Scientist: The target is protein RnfH from Haemophilus influenzae: MNQINIEIAYAFPERYYLKSFQVDEGITVQTAITQSGILSQFPEIDLSTNKIGIFSRPIKLTDVLKEGDRIEIYRPLLADPKEIRRKRAAEQAAAKDKEKGA

The starting antibody Fv, numbered sequentially along each chain, is: VH: QVQLQQSGPRLVRPSQTLSLTCAISGDSLDANYAFSSWIRQSPSRGLEWLGRTGPGNPGFDDYAVSVKSRITVNPDTSRNQFTLQLNSVTPEDTALYYCARWEFGDDDSGSAFAYWGQGTLVTVSS VL: QSALTQPASVSGSPGQSITISCTGTSSDTRRNYVVSWYQQHPDKAPKVLLYEDSKRPSGVSSRFSGSKSGNTASLTISGLQAEDQADYHCSSAARIGKLVFGGGTKLTVL

The predicted pose of the binder on its target:
Amino acid sequence: MNQINIEIAYAFPERYYLKSFQVDEGITVQTAITQSGILSQFPEIDLSTNKIGIFSRPIKLTDVLKEGDRIEIYRPLLADPKEIRRKRAAEQAAAKDKEKGA
Amino acid sequence: QVQLQQSGPRLVRPSQTLSLTCAISGDSLDANYAFSSWIRQSPSRGLEWLGRTGPGNPGFDDYAVSVKSRITVNPDTSRNQFTLQLNSVTPEDTALYYCARWEFGDDDSGSAFAYWGQGTLVTVSS
Amino acid sequence: QSALTQPASVSGSPGQSITISCTGTSSDTRRNYVVSWYQQHPDKAPKVLLYEDSKRPSGVSSRFSGSKSGNTASLTISGLQAEDQADYHCSSAARIGKLVFGGGTKLTVL
């Protein structure tokens, strides 16, 4: 049985996970994630909602891994650009009101 | 329309730190699961990928082996920009430096540097 | 040295088709490996032409097409035009967690 070398990575605000594995050739993304134990270690990861990529390219859980692949599990981003812009405007307005109230 | 605008010095002395800034307009730094990247170009070596960070802050950091010990790419979401810091420069670091945005799309989008800054020619010499 | 090999130059006449190759090592066929292509006019930043071997972004002419067989990717430009005169770069993930560019190909339109 041929073995391949892969990595699994997950980054979040307080910590990150990066580990290397030897796995059987022909393994799928989903099986590699499951065998790694990362889902038990980080119960907030939900494969139906977290985006997953290889070299920043989106991939499917059923895709077959190849030598040297790094599975990257991304945490959910907060909001689209309009919501970020709206939040920044509200923060600036609140800061201005605080200065006046002082 | 997403645009990347670079700024930073054009002359740096050997052993100093090269610092460049890339400001993004038309979208937020972390939209579309984007990666913030630096690439340089010289006549003798062509295009050379240096590193990336993202998506978001903190994100996944990854650097080329040739510069890994000396490089940092830092996002600044409050200013919608990201920086390159390259420590201990030598004349071999003389190059045209580009920032670039690699967008992580859905199944139909792309995996490519879709947006590039205008380039900053940096000379490292005494 | 680049791990992706491109010819240093190619040339063609207006209306012709030309192909630029980008060859990796045999180990590249064992990886989950895709190629992107960039066009660069003098004093300009590169512009993406193709990603994932053959996909075109919106706004890129259908005269640009791509393919990959084994460890060799190809960019084909049909109906060659004067404005196609530029440098062309391929890129791929040739090593674990890294991106590399080919050495570049200067296209001259005669």

Colleague: All structures and outcomes here are computed predictions, and none has been measured experimentally.

Scientist: Does VH N57→W make this binder stickier to the target?

Colleague: No, the prediction is probably less sticky. In CDR-H2, N57 has no steady contact. The tryptophan reaches target A9, Y10, A11, E72 and Y74, but VH F60 already covers that patch. The pose shifts and VH F35 and P55 lose target Y74, so crowding may be the cost. The starting design remains the current lead.

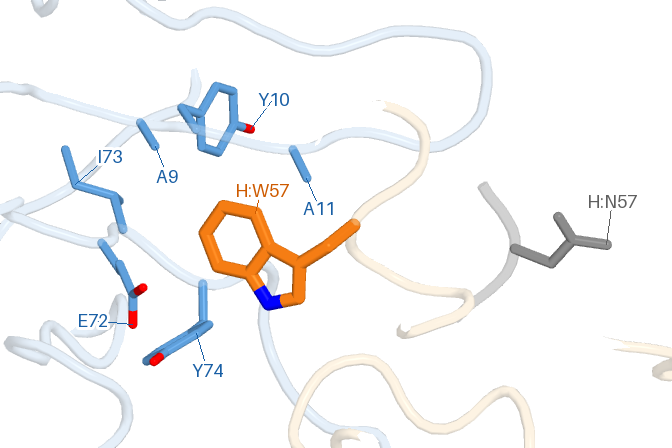
VH N57→W, with the old side chain gray, the new one orange, and target A9, Y10, A11, E72, I73 and Y74 blue. Only one of the repeated predictions is pictured each time, with dashes for its possible hydrogen bonds; the discussion ignores those that don't recur across predictions.

Scientist: Say whether VL R30→I with VL R31→N raises binding.

Colleague: It doesn't; it lowers predicted binding. In CDR-L1, R30 makes a backbone hydrogen bond with target E67, and R31 grazes target K66 and E67. The variant cannot be placed reliably, so its contacts offer no explanation, and neither edit can be blamed alone.

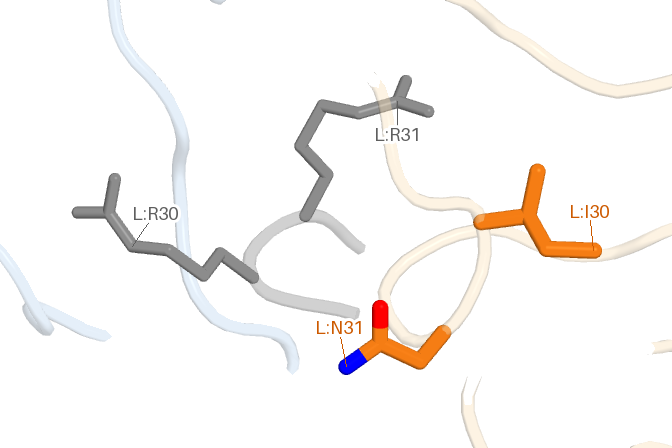
VL R30→I and R31→N, with the old binder laid onto the new pose.

Scientist: Would you expect VL V34→K to destabilise the complex?

Colleague: No, predicted stability stays about the same. The valine rests against target R57. Lysine keeps that contact and adds a hydrogen bond through its backbone, but VL I96 loses target G68, so gains and losses may cancel.

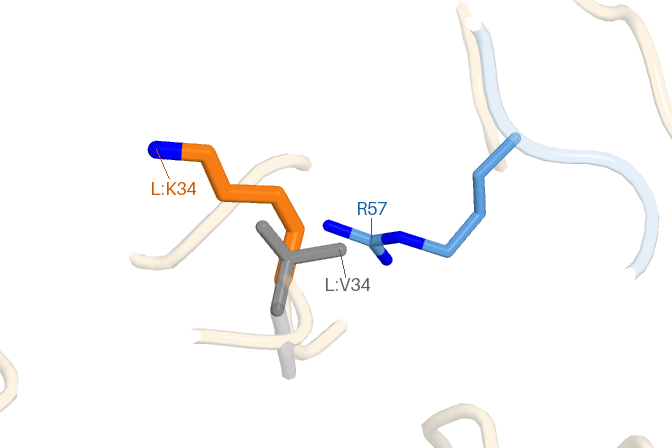
VL V34→K beside target R57.

Scientist: Explain what VL K98→M does to binding.

Colleague: It leaves predicted binding unchanged. Either side chain at this CDR-L3 position only brushes target F55, which may be why removing the charge matters little.

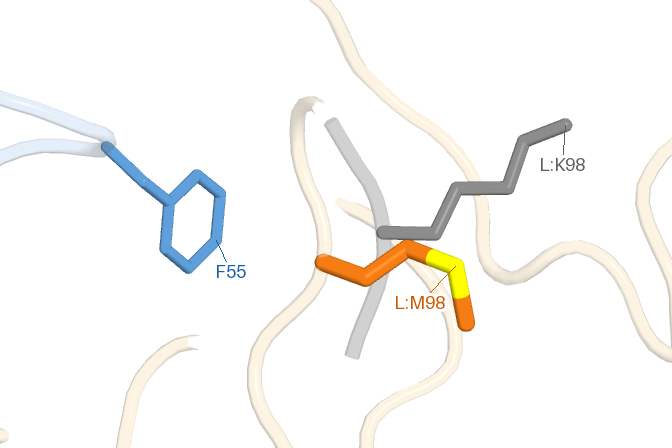
VL K98→M beside target F55.

Scientist: Which direction does binding move with VH F35→W?

Colleague: Probably downward, by prediction. This CDR-H1 phenylalanine lies against target S56 and Y74. Tryptophan keeps both and hydrogen-bonds to S56, but the pose shifts and contacts with target L77, P13 and G68 are lost. The larger ring may be hard to accommodate.

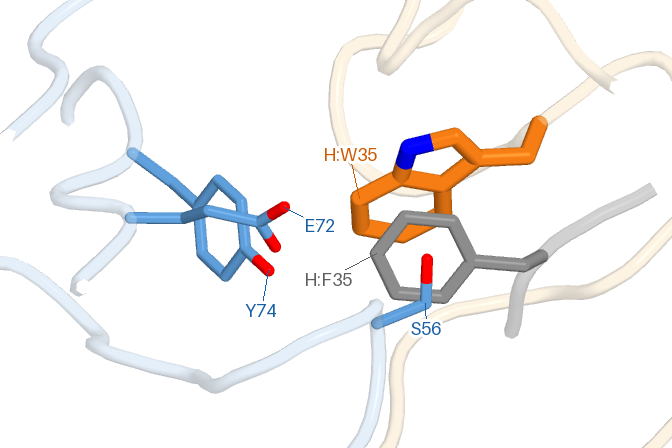
VH F35→W with target S56, E72 and Y74.

Scientist: Does VH S111→R make the binder stickier?

Colleague: No, it is modelled as about equally sticky. The CDR-H3 serine touches target R57, whereas arginine finds no steady partner, perhaps avoiding the like charge. New contacts elsewhere, including VH N32 against target I84, may compensate.

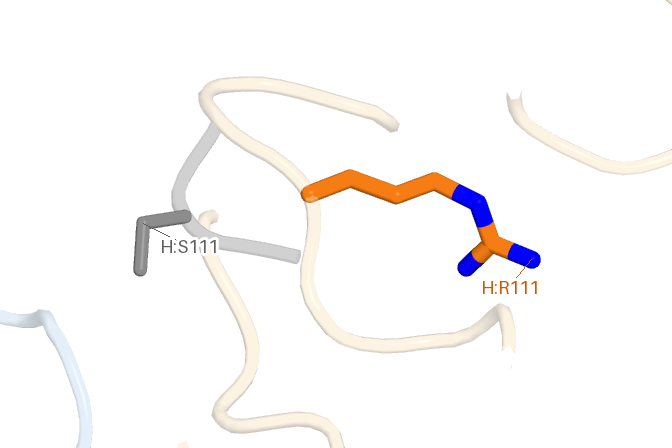
VH S111→R, with the old binder laid onto the new pose.

Scientist: Say whether VH P58→G raises binding.

Colleague: It doesn't; predicted binding is flat. The CDR-H2 proline sits against target P13, while glycine only skims target A11, F12 and R75. In the shifted pose, a salt bridge from VH D30 to target R75 may offset the lost packing.

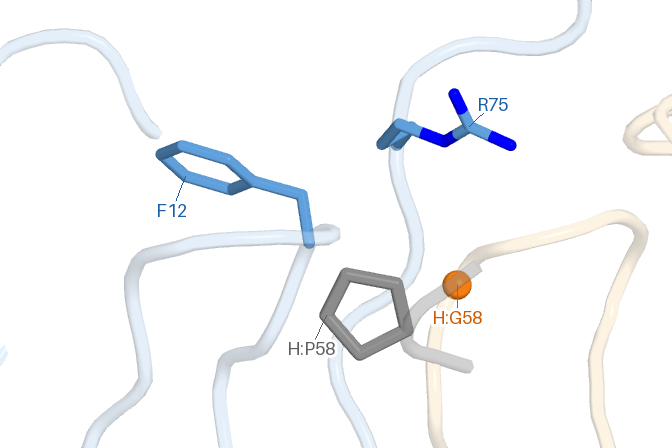
VH P58→G near target F12 and R75.

Scientist: Would you expect VH R52→Y to destabilise the complex?

Colleague: No, computed stability is much the same. This CDR-H2 arginine hydrogen-bonds to target S56 and forms a salt bridge with target E72, but sits near the target's positive R70. Tyrosine simply hydrogen-bonds to E72, plausibly giving up attraction and repulsion together.

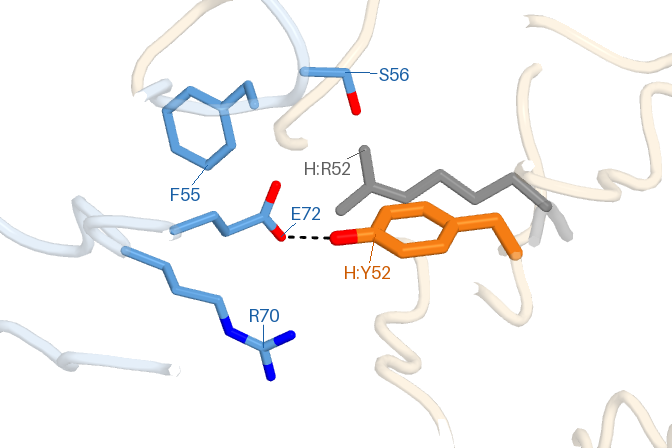
VH R52→Y with target F55, S56, R70 and E72.

Scientist: Explain what VH P58→F does to binding.

Colleague: It probably impairs predicted binding. Phenylalanine extends the proline's contact with target P13 to F12 and E14. However, the pose shifts and VH F35 and P55 come off target Y74, which may matter more than the added loop contact.

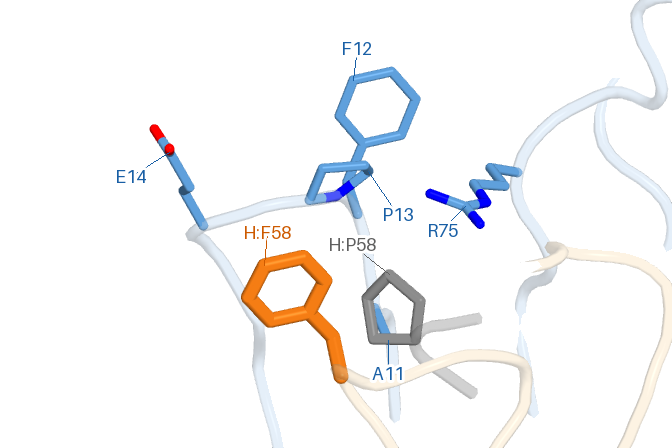
VH P58→F with target A11, F12, P13, E14 and R75.

Scientist: Which direction does binding move with VH N57→W and VH F60→M together?

Colleague: Nowhere; the prediction stays flat. Methionine covers the same target strand residues as phenylalanine: A9, Y10, A11, E72 and Y74. VH W57 now has no steady contact, like the original asparagine. Staying off that patch may spare it the probable penalty it carries alone.

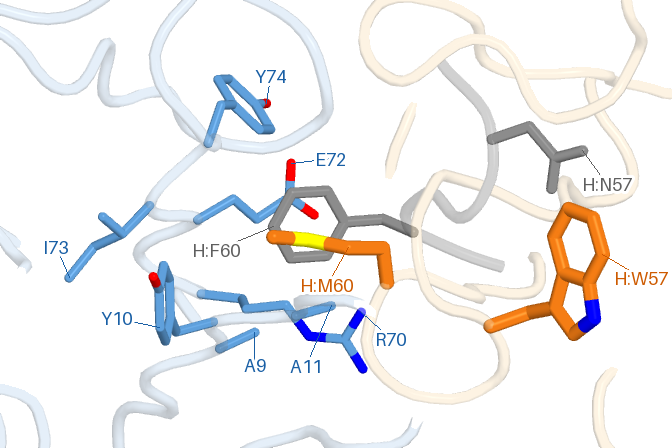
VH N57→W and F60→M with target A9, Y10, A11, E72 and Y74.

Scientist: Does VH W102→M make the binder stickier?

Colleague: No, about equally sticky in the prediction. Both side chains at this CDR-H3 position press against target S56, suggesting that the contact does not require a large aromatic ring.

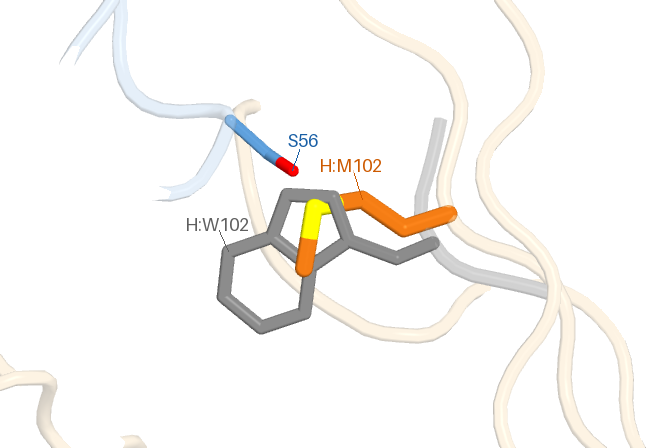
VH W102→M beside target S56.

Scientist: Say whether VL R31→D raises binding.

Colleague: It doesn't; computed binding is flat. Arginine grazes target K66 and E67, and aspartate grazes target R57 and D63 instead. Such light contact may explain why even a charge reversal is tolerated.

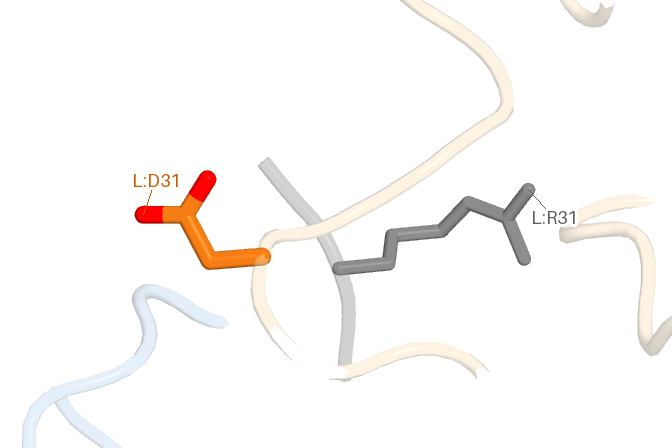
VL R31→D, with the old binder laid onto the new pose.

Scientist: Would you expect VH F35→T to destabilise the complex?

Colleague: No, stability is expected to stay about the same. Threonine gives up the ring's packing against target Y74 and scarcely reaches target S56, while VH D30 and N32 gain contacts with target R75 and P76. This position seems to tolerate shrinking better than growing.

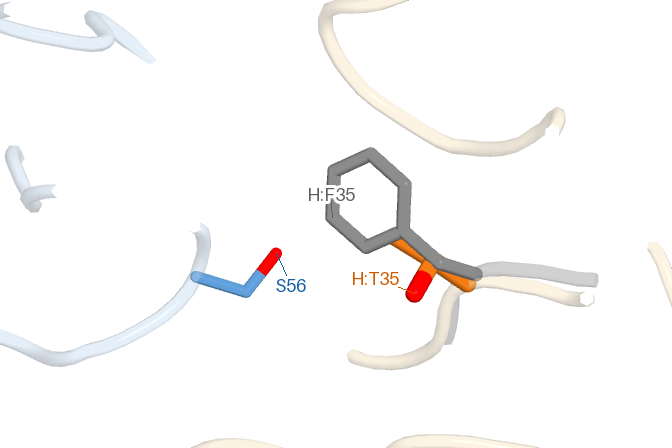
VH F35→T near target S56.

Scientist: Explain what VH S111→Y does to binding.

Colleague: It leaves modelled binding unchanged. The position trades target R57 for target R85, and VH W102 loses target S56 as the pose moves. That looks like an exchange of contacts without net benefit.

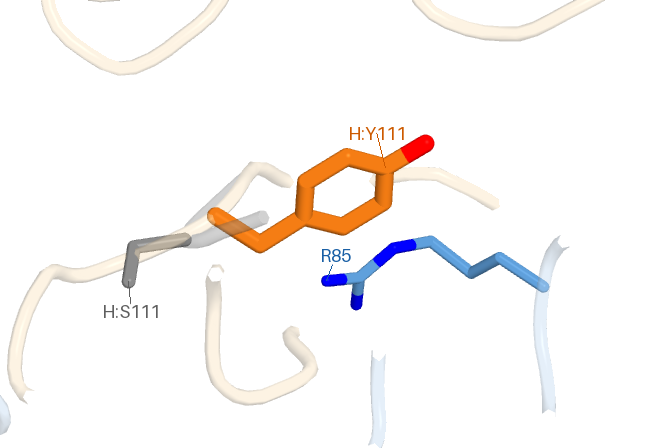
VH S111→Y beside target R85.

Scientist: Which direction does binding move with VH P58→R?

Colleague: Probably downward in the prediction. In place of the proline's packing against target P13, arginine hydrogen-bonds to the target backbone at F12, E14 and R15. These contacts don't explain the decline, though both large replacements here fare worse than glycine. The starting design is still the current lead.

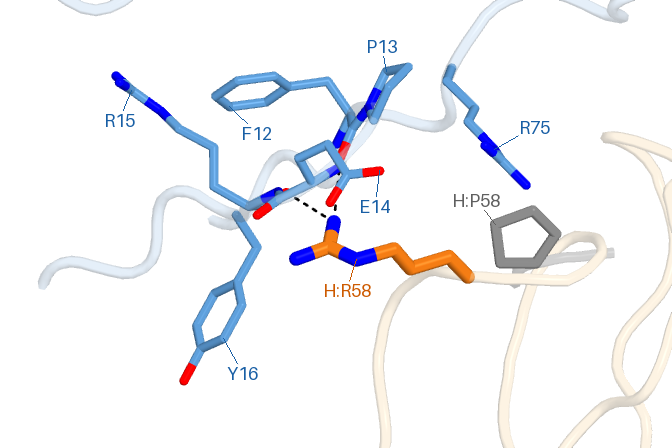
VH P58→R with target F12, P13, E14, R15, Y16 and R75.

Scientist: Does VH D27→I make the binder stickier?

Colleague: Yes, it is predicted to be stickier, and this variant becomes the current lead. The CDR-H1 aspartate only grazes target P81, and isoleucine has no steady contact. The pose shifts, and VH Y33 gains a hydrogen bond to the backbone of target L77. The benefit may therefore be indirect, through how the loop sits.

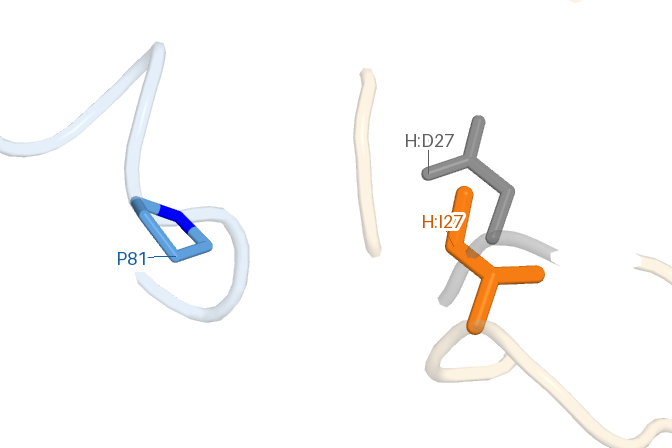
VH D27→I near target P81.

Scientist: Say whether adding VL I96→F raises binding.

Colleague: It does, by prediction, so it joins VH I27 in the current lead. The CDR-L3 isoleucine only brushes target E67 and G68. Phenylalanine lies across target N5, I6, E7 and G68, and its backbone hydrogen-bonds to target G68 and R70. Neighbouring VL R95 gains a salt bridge with target E67. The broad ring plausibly anchors the loop against the strand.

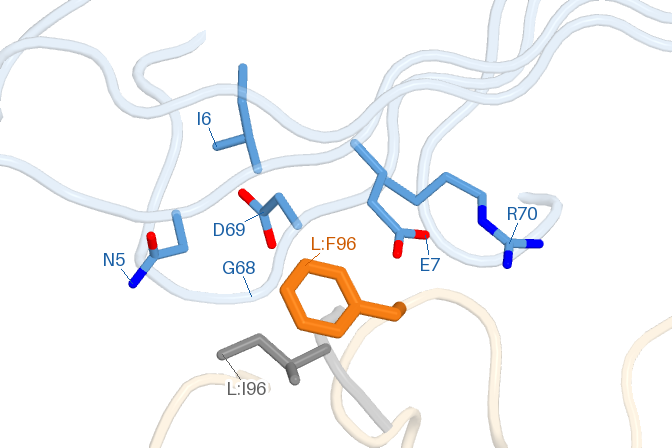
VL I96→F with target N5, I6, E7, G68, D69 and R70.

Scientist: Would you expect VH N57→Y to destabilise the complex?

Colleague: No, predicted stability stays about the same. Tyrosine, like asparagine in the current lead, hardly reaches target R75. VH F60 loses target Y10 and A11 but gains target L18, and the edit is not kept.

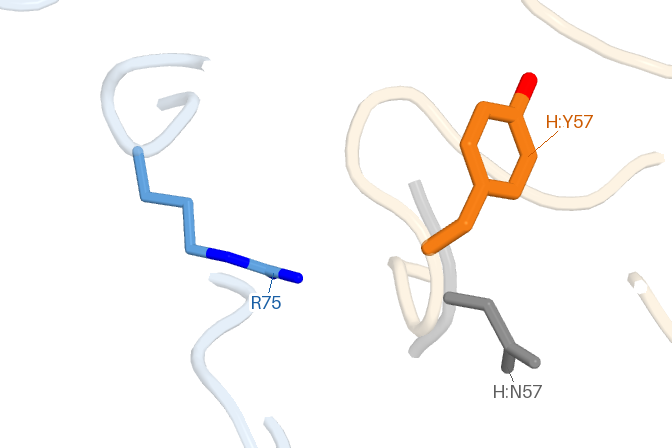
VH N57→Y near target R75.

Scientist: Explain what VH G56→Y with VL Y33→F does to binding.

Colleague: The pair slightly enhances predicted binding, and both edits are kept. The CDR-H2 glycine only skims target R75 and L77. Tyrosine settles against target A11, Y74, R75 and L77 and hydrogen-bonds to the R75 backbone. In CDR-L1, VL Y33 grazes target R57, while phenylalanine has no steady contact. The new tyrosine may be filling open space, but neither edit is tried alone, so the credit cannot be divided.

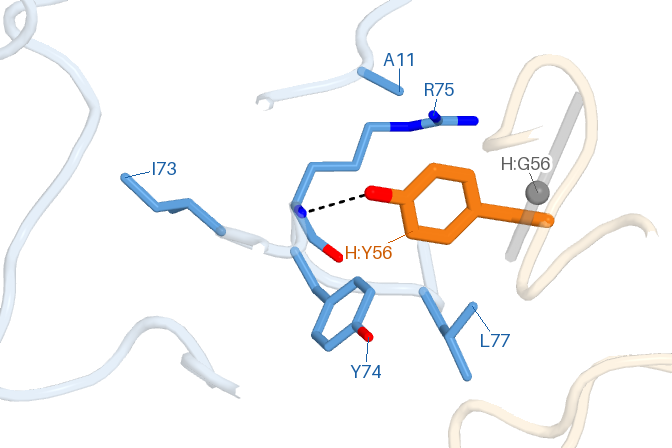
VH G56→Y with target A11, I73, Y74, R75 and L77.

Scientist: Which design is best overall?

Colleague: The one carrying VH D27→I, VH G56→Y, VL Y33→F and VL I96→F. It is predicted to bind far better than the start, with a confidently modelled interface: VH: QVQLQQSGPRLVRPSQTLSLTCAISGISLDANYAFSSWIRQSPSRGLEWLGRTGPYNPGFDDYAVSVKSRITVNPDTSRNQFTLQLNSVTPEDTALYYCARWEFGDDDSGSAFAYWGQGTLVTVSS VL: QSALTQPASVSGSPGQSITISCTGTSSDTRRNFVVSWYQQHPDKAPKVLLYEDSKRPSGVSSRFSGSKSGNTASLTISGLQAEDQADYHCSSAARFGKLVFGGGTKLTVL

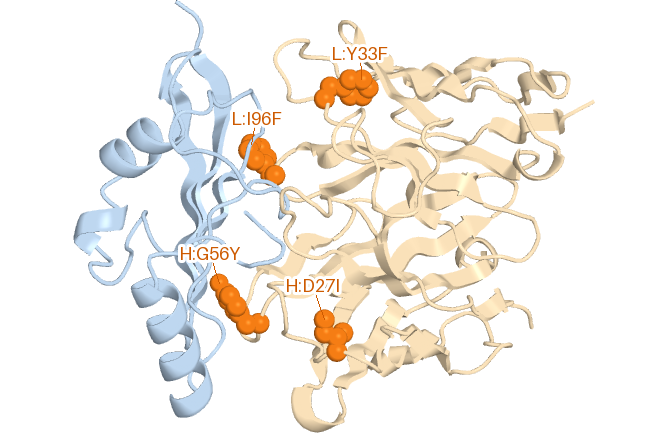
The final complex, with the target pale blue, the binder pale orange and the side chains that differ from the start as orange spheres.

Scientist: What does this target want from a binder?

Colleague: The predictions favor aromatic packing around target Y74, supplied by VH Y33, F35, Y56, F60 and F104, and a ring at VL 96 against target N5 to E7 and G68. VH W102 covers target F55 and S56. Not every ring appears essential: methionine is tolerated at VH 102, and at VH 60 alongside W57, as is threonine at VH 35.

Salt bridges surround this packing, from VH R52 and D62 to target E72 and R70, and from VL R30 and R95 to target E25 and E67, though tyrosine can serve at VH 52. At VH 27, isoleucine is favored over aspartate despite having no steady contact.

The predictions argue against the paired VL R30→I and R31→N edits, and probably against tryptophan at VH 35, tryptophan alone at VH 57, and large side chains at VH 58. Added bulk seems most useful where it reaches lightly contacted surface while preserving the packing already there.